How can a small helical protein cover a greasy patch while satisfying the charges around it? That was the problem posed by a DUF4258 domain-containing protein from Gammaproteobacteria, whose site combined hydrophobic strands with a rim of histidines and charged side chains. All structures and binding outcomes here were computed, and none was measured.

The target sequence: MHISKHAQVRMQQRAISTRTLNILNQYGRKVHDGHKGIIVFLDKKAKDRIRMDLPKQEYLKIERKLDVYCVESDGQIITVGHRYKPVHH

The starting minibinder, our initial baseline: SEAFLRRFVSENRALFEAMAPRLKGKIPYERFVLRAARYLDEAYGIPLREAIEFVDDNFEPIFRRIDTSGDGEVSREELAAFIEKYSQ

The predicted pose of the binder on its target:
Amino acid sequence: MHISKHAQVRMQQRAISTRTLNILNQYGRKVHDGHKGIIVFLDKKAKDRIRMDLPKQEYLKIERKLDVYCVESDGQIITVGHRYKPVHH
Amino acid sequence: SEAFLRRFVSENRALFEAMAPRLKGKIPYERFVLRAARYLDEAYGIPLREAIEFVDDNFEPIFRRIDTSGDGEVSREELAAFIEKYSQ
């Protein structure tokens, strides 16, 4: 897993840990937007697998930190962030 | 500020206009970043990594201003309205 300098800065600014990024790398769904770039995020199926794979106490520590994405180019993570949640009525 | 937004739109007009037809439905920020970066790569030869960095460095607060519905995604209609509002 290759993390760019820009992504390292974003991890600190956006409070995204290396543990969270490793989870994203291991369980994340990859979406190709018709070009060389890749978006990686945790869909519901991924979150369910994480919940089943971790001890309950460990899952509870991270469950609120799983709405994350990264953007990759040429095998390198260029940026990371929190997924924006929809406004509920 | 409104002056900042007018300058930002003016300086990035070609990117904004190119993005409007590429917004089929509503898209979240991370997808907006990659599509805008793809335009910069295709139109100006800016390596995709650098283009992603540029868009992510400059567009996150702008994206929130375009997203007038506040639903975390941007539509073609929201983008068109933003461009019109801050164009002279």
């Amino acid at each position: 897993m290759h993390i760019s300098k820009h992504a390292q800065v974003r991890m600190q600014q956006r409070a995204i840990s290396t543990r969270t990024l490793n989870i994203l790398n291991q369980y994340g769904r990859k979406v190709h937007d018709g070009h060389k770039g890749i978006i990686v995020f945790l869909d519901k199926k991924a979150k369910d697998r994480i919940r089943m794979d971790l001890p309950k106490q460990e899952y509870l520590k991270i469950e609120r930190k799983l709405d994350v994405y990264c953007v990759e180019s040429d095998g390198q993570i260029i940026t990371v962030g929190h997924r924006y949640k929809p406004v509920h009525h | 500020s409104e002056a900042f937004l007018r300058r930002f739109v003016s300086e990035n007009r070609a990117l904004f206009e190119a993005m409007a037809p590429r917004l089929k439905g509503k898209i979240p920020y991370e997808r907006f970043v990659l599509r805008a970066a793809r335009y910069l790569d295709e139109a100006y030869g800016i390596p995709l990594r650098e283009a992603i960095e540029f868009v992510d460095d400059n567009f996150e607060p702008i994206f929130r201003r375009i997203d007038t519905s506040g639903d975390g995604e941007v539509s073609r209609e929201e983008l068109a309205a933003f461009i019109e509002k801050y164009s002279q």

The binder's second and third helices faced the site. Every swap was in the binder, and the contact partners named belong to the target.

## Step 1: Two charged residues

We begin with R35H/E53W. Arg35 had formed a salt bridge with target Asp33, and Glu53 had rested against His6 and Ile78. Relative to the baseline, the pair made a far poorer predicted binder. No reliable complex emerged. Histidine may have been too short and weakly charged for the bridge, or tryptophan too bulky.

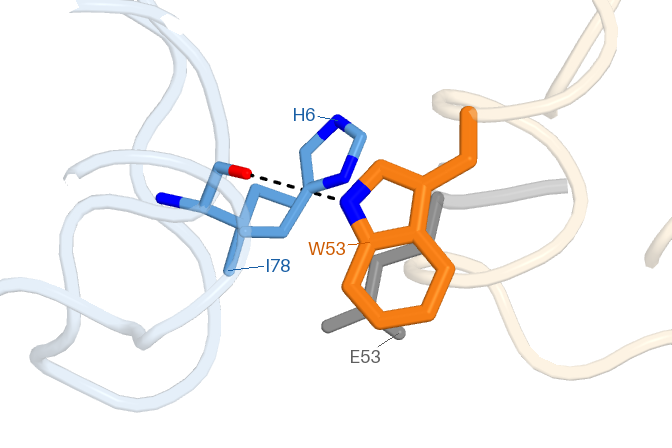
E53W near target His6 and Ile78, with the old side chain gray, the new one orange and the target's residues blue. Each close-up shows one of several predicted models, with close polar atoms joined by dashes; the text follows the consensus of the predictions, so the two can differ.

## Step 2: Along both helices

Next came E30Y/R31P/D57F/E60V. The four original residues had paired with target Arg83, Asp33, Arg10 and Arg14, respectively. The variant was expected to fall far short of the baseline, and its placement was uncertain. Removing four salt bridges was a plausible cause, as was putting proline in a helix.

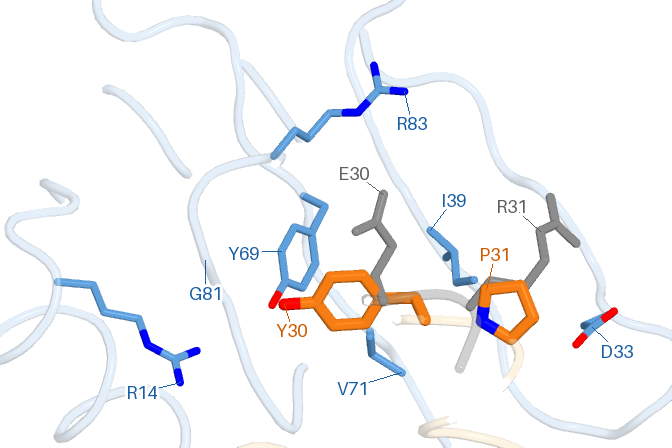
E30Y/R31P overlaid on the earlier pose, near target Asp33, Ile39, Tyr69 and Arg83.

## Step 3: Rings in helix 3

In R35Q/L48Y/E53P/D57Y, Arg35 and Asp57 gave up their charge partners, Leu48 had touched target His35 and Lys36, and Glu53 had touched His6 and Ile78. Predicted recognition was much poorer, with no dependable pose. Proline lacks a backbone amide hydrogen and might have disrupted helix 3, though no swap was isolated.

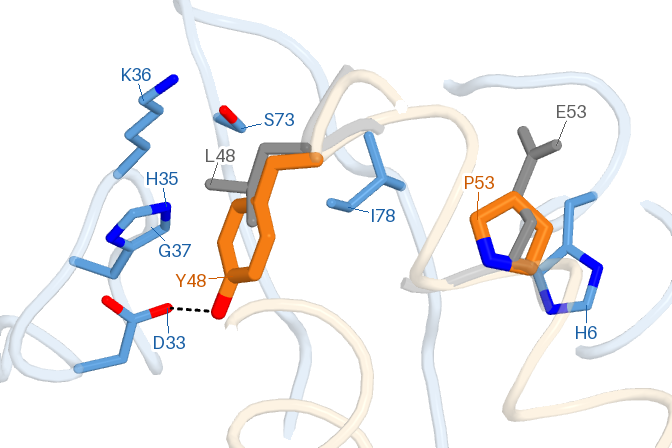
L48Y/E53P near target His6, His35, Lys36 and Ile78.

## Step 4: Keeping the charges

E30D/R38K preserved both charges. Glu30 had lain on target Ile39 and Tyr69 while reaching Arg83, and Arg38 had leaned on His35. The computed effect was strongly unfavorable, leaving no trustworthy complex. Charge alone was apparently insufficient: aspartate offers less reach and less nonpolar surface than glutamate.

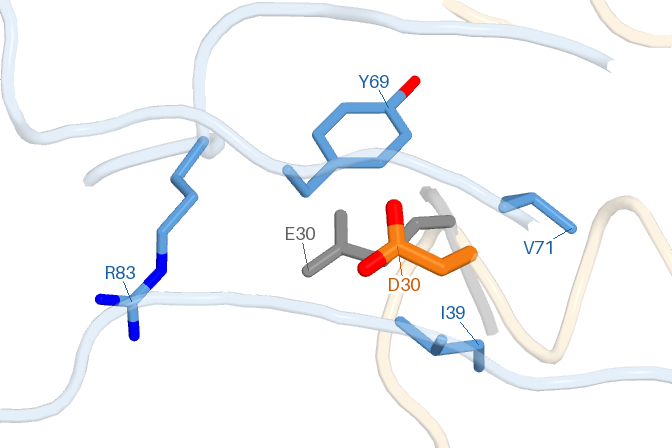
E30D near target Ile39, Tyr69, Val71 and Arg83.

## Step 5: An amide and an isomer

With E42Q/I52L, the old Glu42 had only grazed target His35, whereas Ile52 had sat on Val71 and Ile78. Compared with the baseline, predicted binding was judged worse. Both replacements kept those contacts, although binder Glu53 lost Ile78. Leucine's different branching may have fitted less well, but the lost charge could also have mattered.

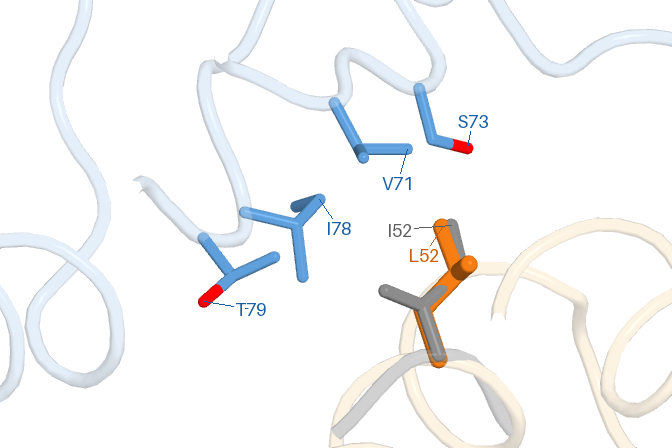
I52L near target Val71, Ser73, Ile78 and Thr79.

## Step 6: Reversing charges

Consider E30R/L48A/D57I/D71K. Glu30 and Asp57 had engaged target Arg83 and Arg10, Leu48 had met the His35 loop, and Asp71 had brushed Tyr84 and Pro86. The swaps produced a much poorer binder in the prediction, with no settled pose. Adding positive charge opposite an arginine-bearing surface probably contributed.

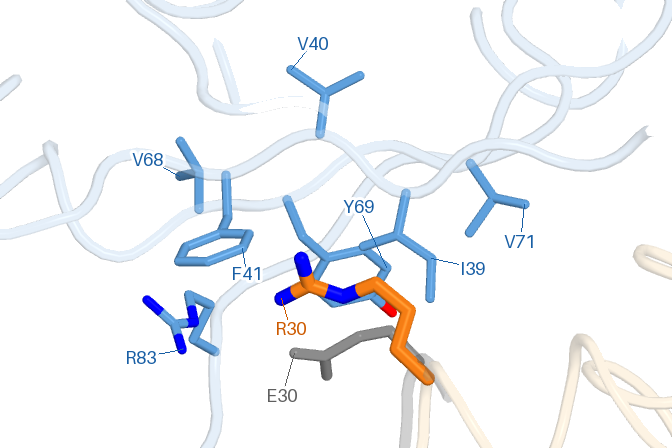
E30R overlaid on the earlier pose, near target Ile39, Tyr69 and Arg83.

## Step 7: Two glutamates

E30L/E53Q neutralized the acids that had contacted target Ile39, Tyr69 and Arg83, and His6 and Ile78, respectively. This variant was expected to trail the baseline badly. Leucine might have seemed suited to the hydrophobic patch, but without a credible complex there were no contacts to explain the loss.

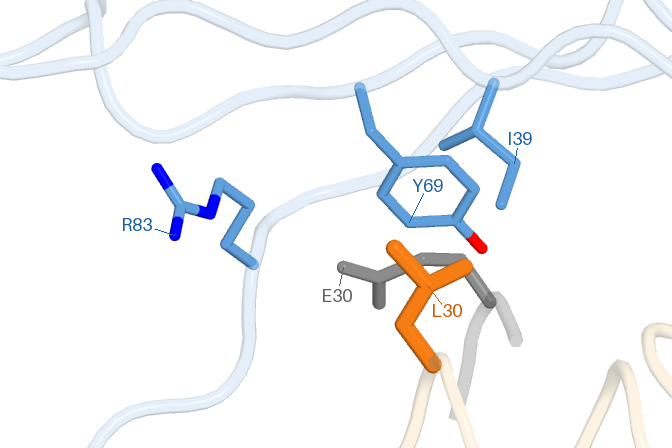
E30L near target Ile39, Tyr69 and Arg83.

## Step 8: Side-chain length

Then came L34M/D41V/E53D/D71Q. Leu34 had nestled against target Asp33, Gly37 and Ile39, and Asp41 had hydrogen-bonded to His35. Glu53 had met His6 and Ile78, while Asp71 was peripheral. Modelled recognition was far poorer and the pose unresolved. Valine could not supply that hydrogen bond, one possible cost among several.

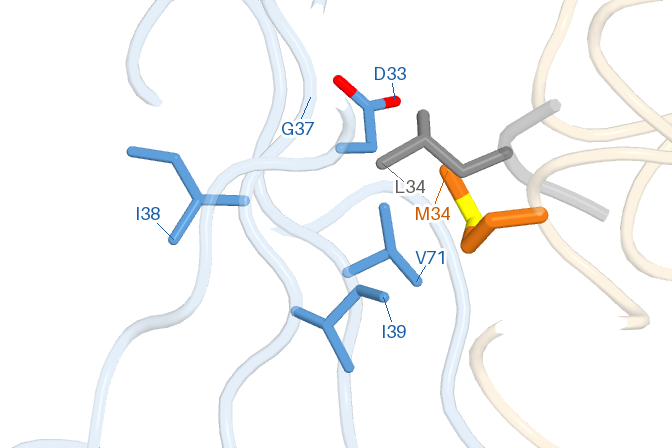
L34M near target Asp33, Gly37, Ile39 and Val71.

## Step 9: Around the rim

E30D/E42K/R49H/E60I changed the binder's contacts with target Arg83, His35, Ile78 and Arg14, respectively. The prediction was heavily unfavorable, with no convincing placement. Asp30 had now appeared in two steep declines, which cast suspicion on it without separating it from its companions.

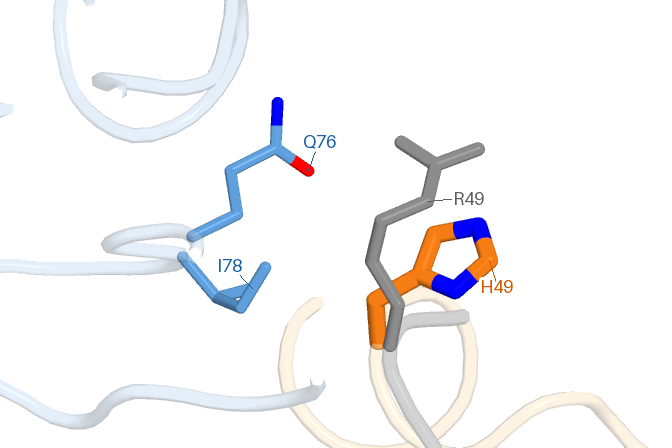
R49H overlaid on the earlier pose, near target Gln76 and Ile78.

## Step 10: Proline and glutamine

In E30P/R49Q, the starting points were Glu30, on target Ile39, Tyr69 and Arg83, and Arg49, on Ile78. Predicted binding was judged better, and this became the baseline.

Pro30 kept Ile39 and Tyr69 but surrendered the salt bridge. Gln49 kept Ile78 and added a hydrogen bond to Gln76. Elsewhere, binder Leu34 gained Val71, while Asp56 lost its bridge to Arg14. Proline is often tolerated near the start of a helix, and its compact ring may have let helix 2 settle onto the strands. The two swaps shared the credit.

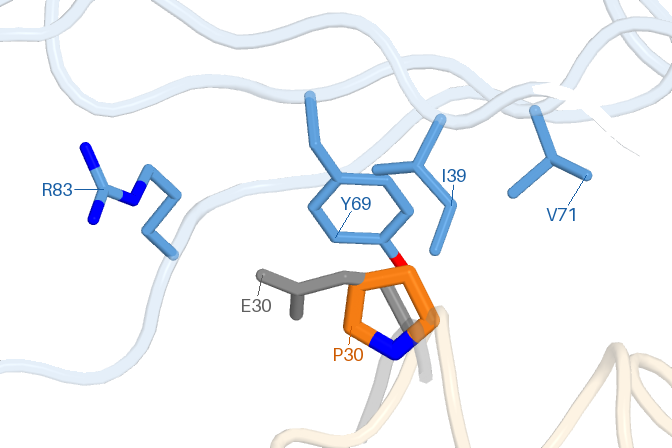
E30P near target Ile39, Tyr69, Val71 and Arg83.

## Step 11: The middle of the interface

On that background came Y29W/L34H/I52V/D56W. Tyr29 had skimmed target Tyr69, Leu34 and Ile52 had covered the strands, and Asp56 had bonded to Arg10 and Thr79. The swaps made a far poorer predicted binder, lacking a reliable pose. A polar ring in the hydrophobic patch and a tryptophan replacing a well-connected acid were both likely liabilities.

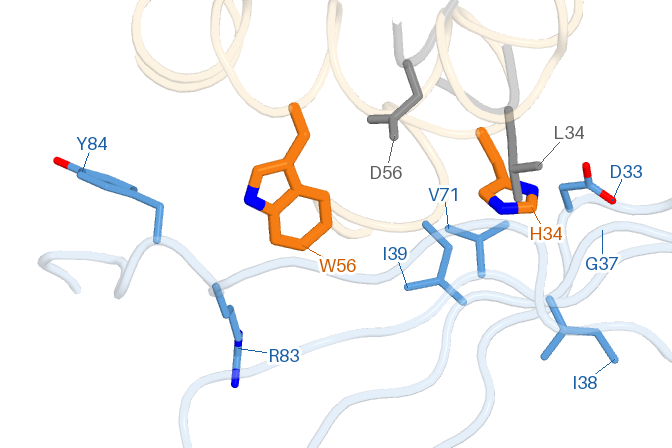
L34H/D56W with target Asp33, Ile39, Val71, Arg83 and Tyr84.

## Step 12: Strand and loop contacts

P30R/R38H/L48M/G70S replaced Pro30 on target Ile39 and Tyr69, Arg38 and Leu48 at the His35 loop, and Gly70, which had no steady partner. Binding was expected to fall well below the baseline, and the complex was uncertain. Arginine at position 30, close to target Arg83, was again a suspect.

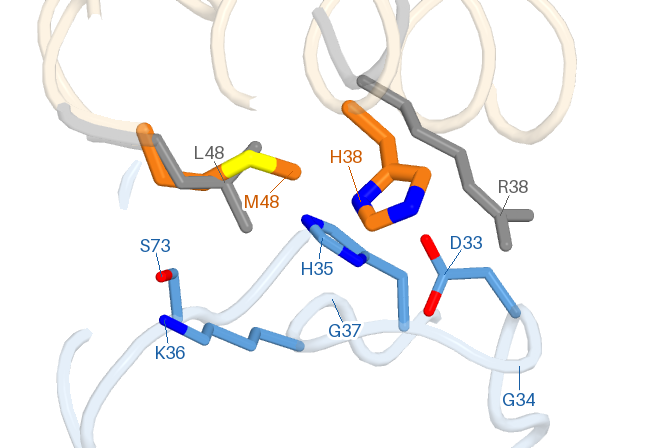
L48M/R38H overlaid on the earlier pose, near target Asp33, His35 and Lys36.

## Step 13: One larger, one smaller

With L48Y/E53A, the departing residues had touched target His35 and Lys36, and His6 and Ile78. Predicted recognition was essentially intact, and the baseline stayed.

Tyr48 added Gly37, Ser73 and a hydrogen bond to Asp33, while Ala53 retained only His6. Binder Gln49 traded its bond with Gln76 for one to the backbone of Ser73. Gains and losses may have cancelled, or neither mattered much.

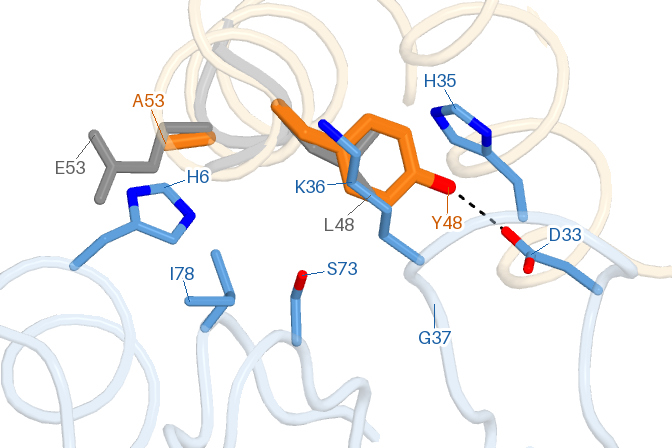
L48Y/E53A near target His6, Asp33, His35, Ser73 and Ile78.

## Step 14: Lysine, tyrosine and methionines

Next was P30K/R31Y/D41M/E53M. Pro30 had covered target Ile39 and Tyr69, Arg31 now only brushed the strands, Asp41 had bonded to His35, and Glu53 had met His6 and Ile78. The computed effect was sharply unfavorable, with no dependable complex. Losing the proline or the His35 bond could have been responsible.

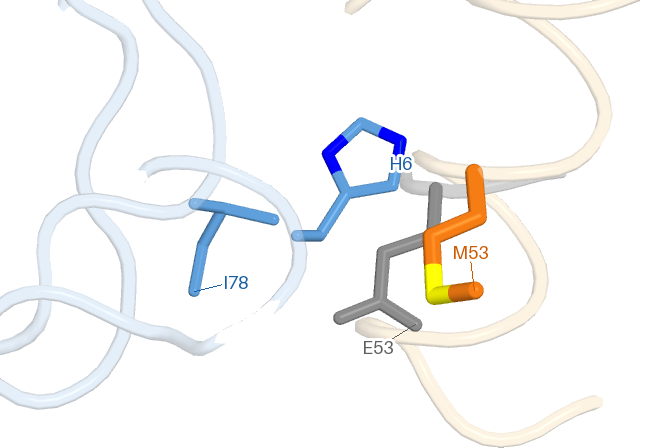
E53M overlaid on the earlier pose, near target His6 and Ile78.

## Step 15: Facing the histidine loop

R38A/L48Y changed two residues that had rested on target His35, with Leu48 also touching Lys36. Predicted binding was judged about equivalent, so neither swap was kept. Ala38 still met His35, Tyr48 again reached Asp33, and binder Asp41 gained a salt bridge to Lys36. A richer set of contacts had brought no evident advantage.

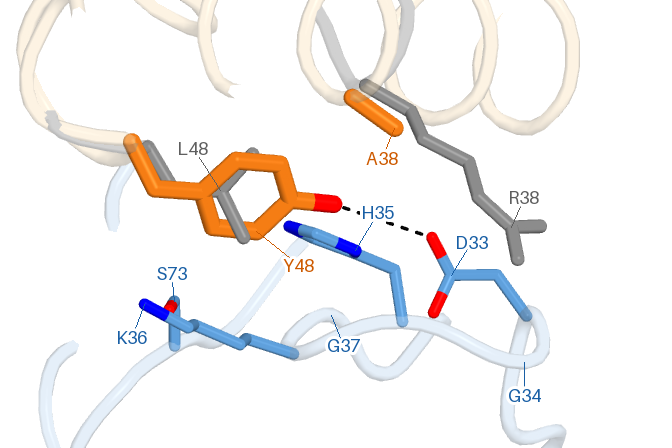
L48Y/R38A near target Asp33, His35, Lys36 and Ser73.

## Step 16: Nonpolar replacements

In Y29F/R31V/Q49A/E53M, the first two residues had made only glancing contacts. Gln49 had bonded to target Gln76 and, like Glu53, touched Ile78. The result was a roughly equivalent predicted binder, and the baseline held.

Val31 settled on Ile39, Ala49 kept Ile78, and Met53 kept His6 and Ile78. The Gln76 bond thus seemed dispensable, and Met53 alone was unlikely to explain step 14.

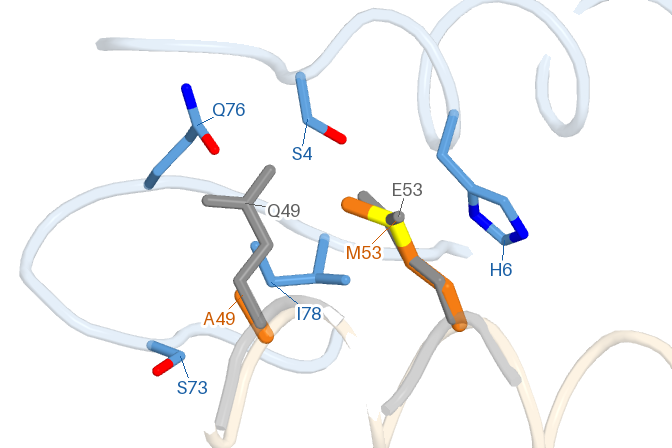
Q49A/E53M near target His6, Gln76 and Ile78.

## Step 17: On and off the interface

V9A/R38A/Y44E/L48Y combined the loop-facing pair from step 15 with swaps at Val9 and Tyr44, neither of which had steadily touched the target. This variant was expected to surpass the baseline, and it was adopted.

Tyr48 bonded to target Asp33 and now also to the backbone of Gly37. Binder Asp41 bridged to Lys36, and Glu42 hydrogen-bonded to His35. Since R38A/L48Y alone had been neutral, the difference lay with V9A, Y44E or both. Neither new residue made steady contact, so they may have acted through the binder's own packing or charge.

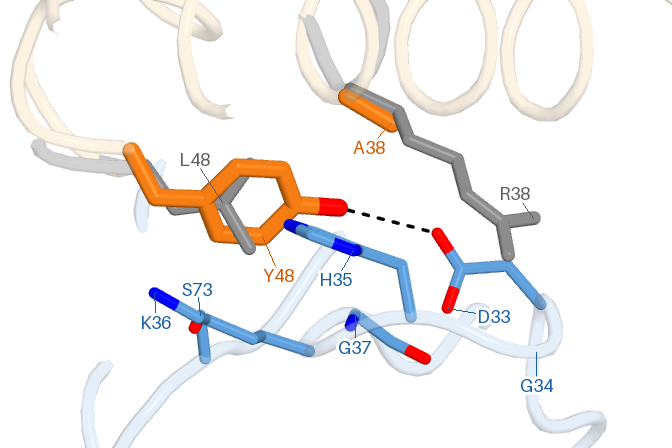
L48Y/R38A near target Asp33, His35, Lys36 and Gly37.

## What this target wants

The best design carried V9A/E30P/R38A/Y44E/L48Y/R49Q. It had a confidently modelled interface and was predicted to bind far better than the start.

Its sequence: SEAFLRRFASENRALFEAMAPRLKGKIPYPRFVLRAAAYLDEAEGIPYQEAIEFVDDNFEPIFRRIDTSGDGEVSREELAAFIEKYSQ

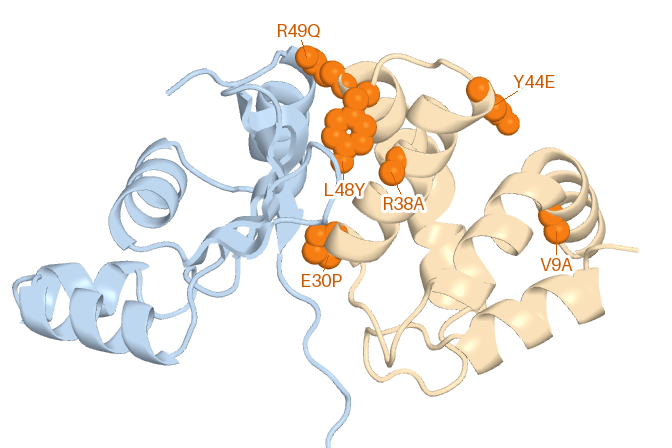
The final complex, with the target pale blue, the binder pale orange and side chains that differ from the start as orange spheres.

The predictions favor a compact nonpolar center, with binder Pro30, Leu34 and Ile52 covering target Ile39, Tyr69, Val71 and Ile78. Around it they favor acids: Asp56, Asp57 and Glu60 facing the target's Arg10 and Arg14 helix, and Asp41 and Glu42 facing its His35 and Lys36 loop. Binder Tyr48 suits that loop by offering both a ring and a hydroxyl, although it accompanied a gain only alongside Ala9, Ala38 and Glu44. Binder positions 31, 38, 49 and 53 appear more forgiving.

The predictions argue against positive charge at binder position 30, reshaping Leu34 or Ile52, proline in the middle of helix 3, and hydrophobic replacements for the acids at 41, 56, 57 and 60. Because swaps always came in groups, those warnings apply most firmly to the combinations tried.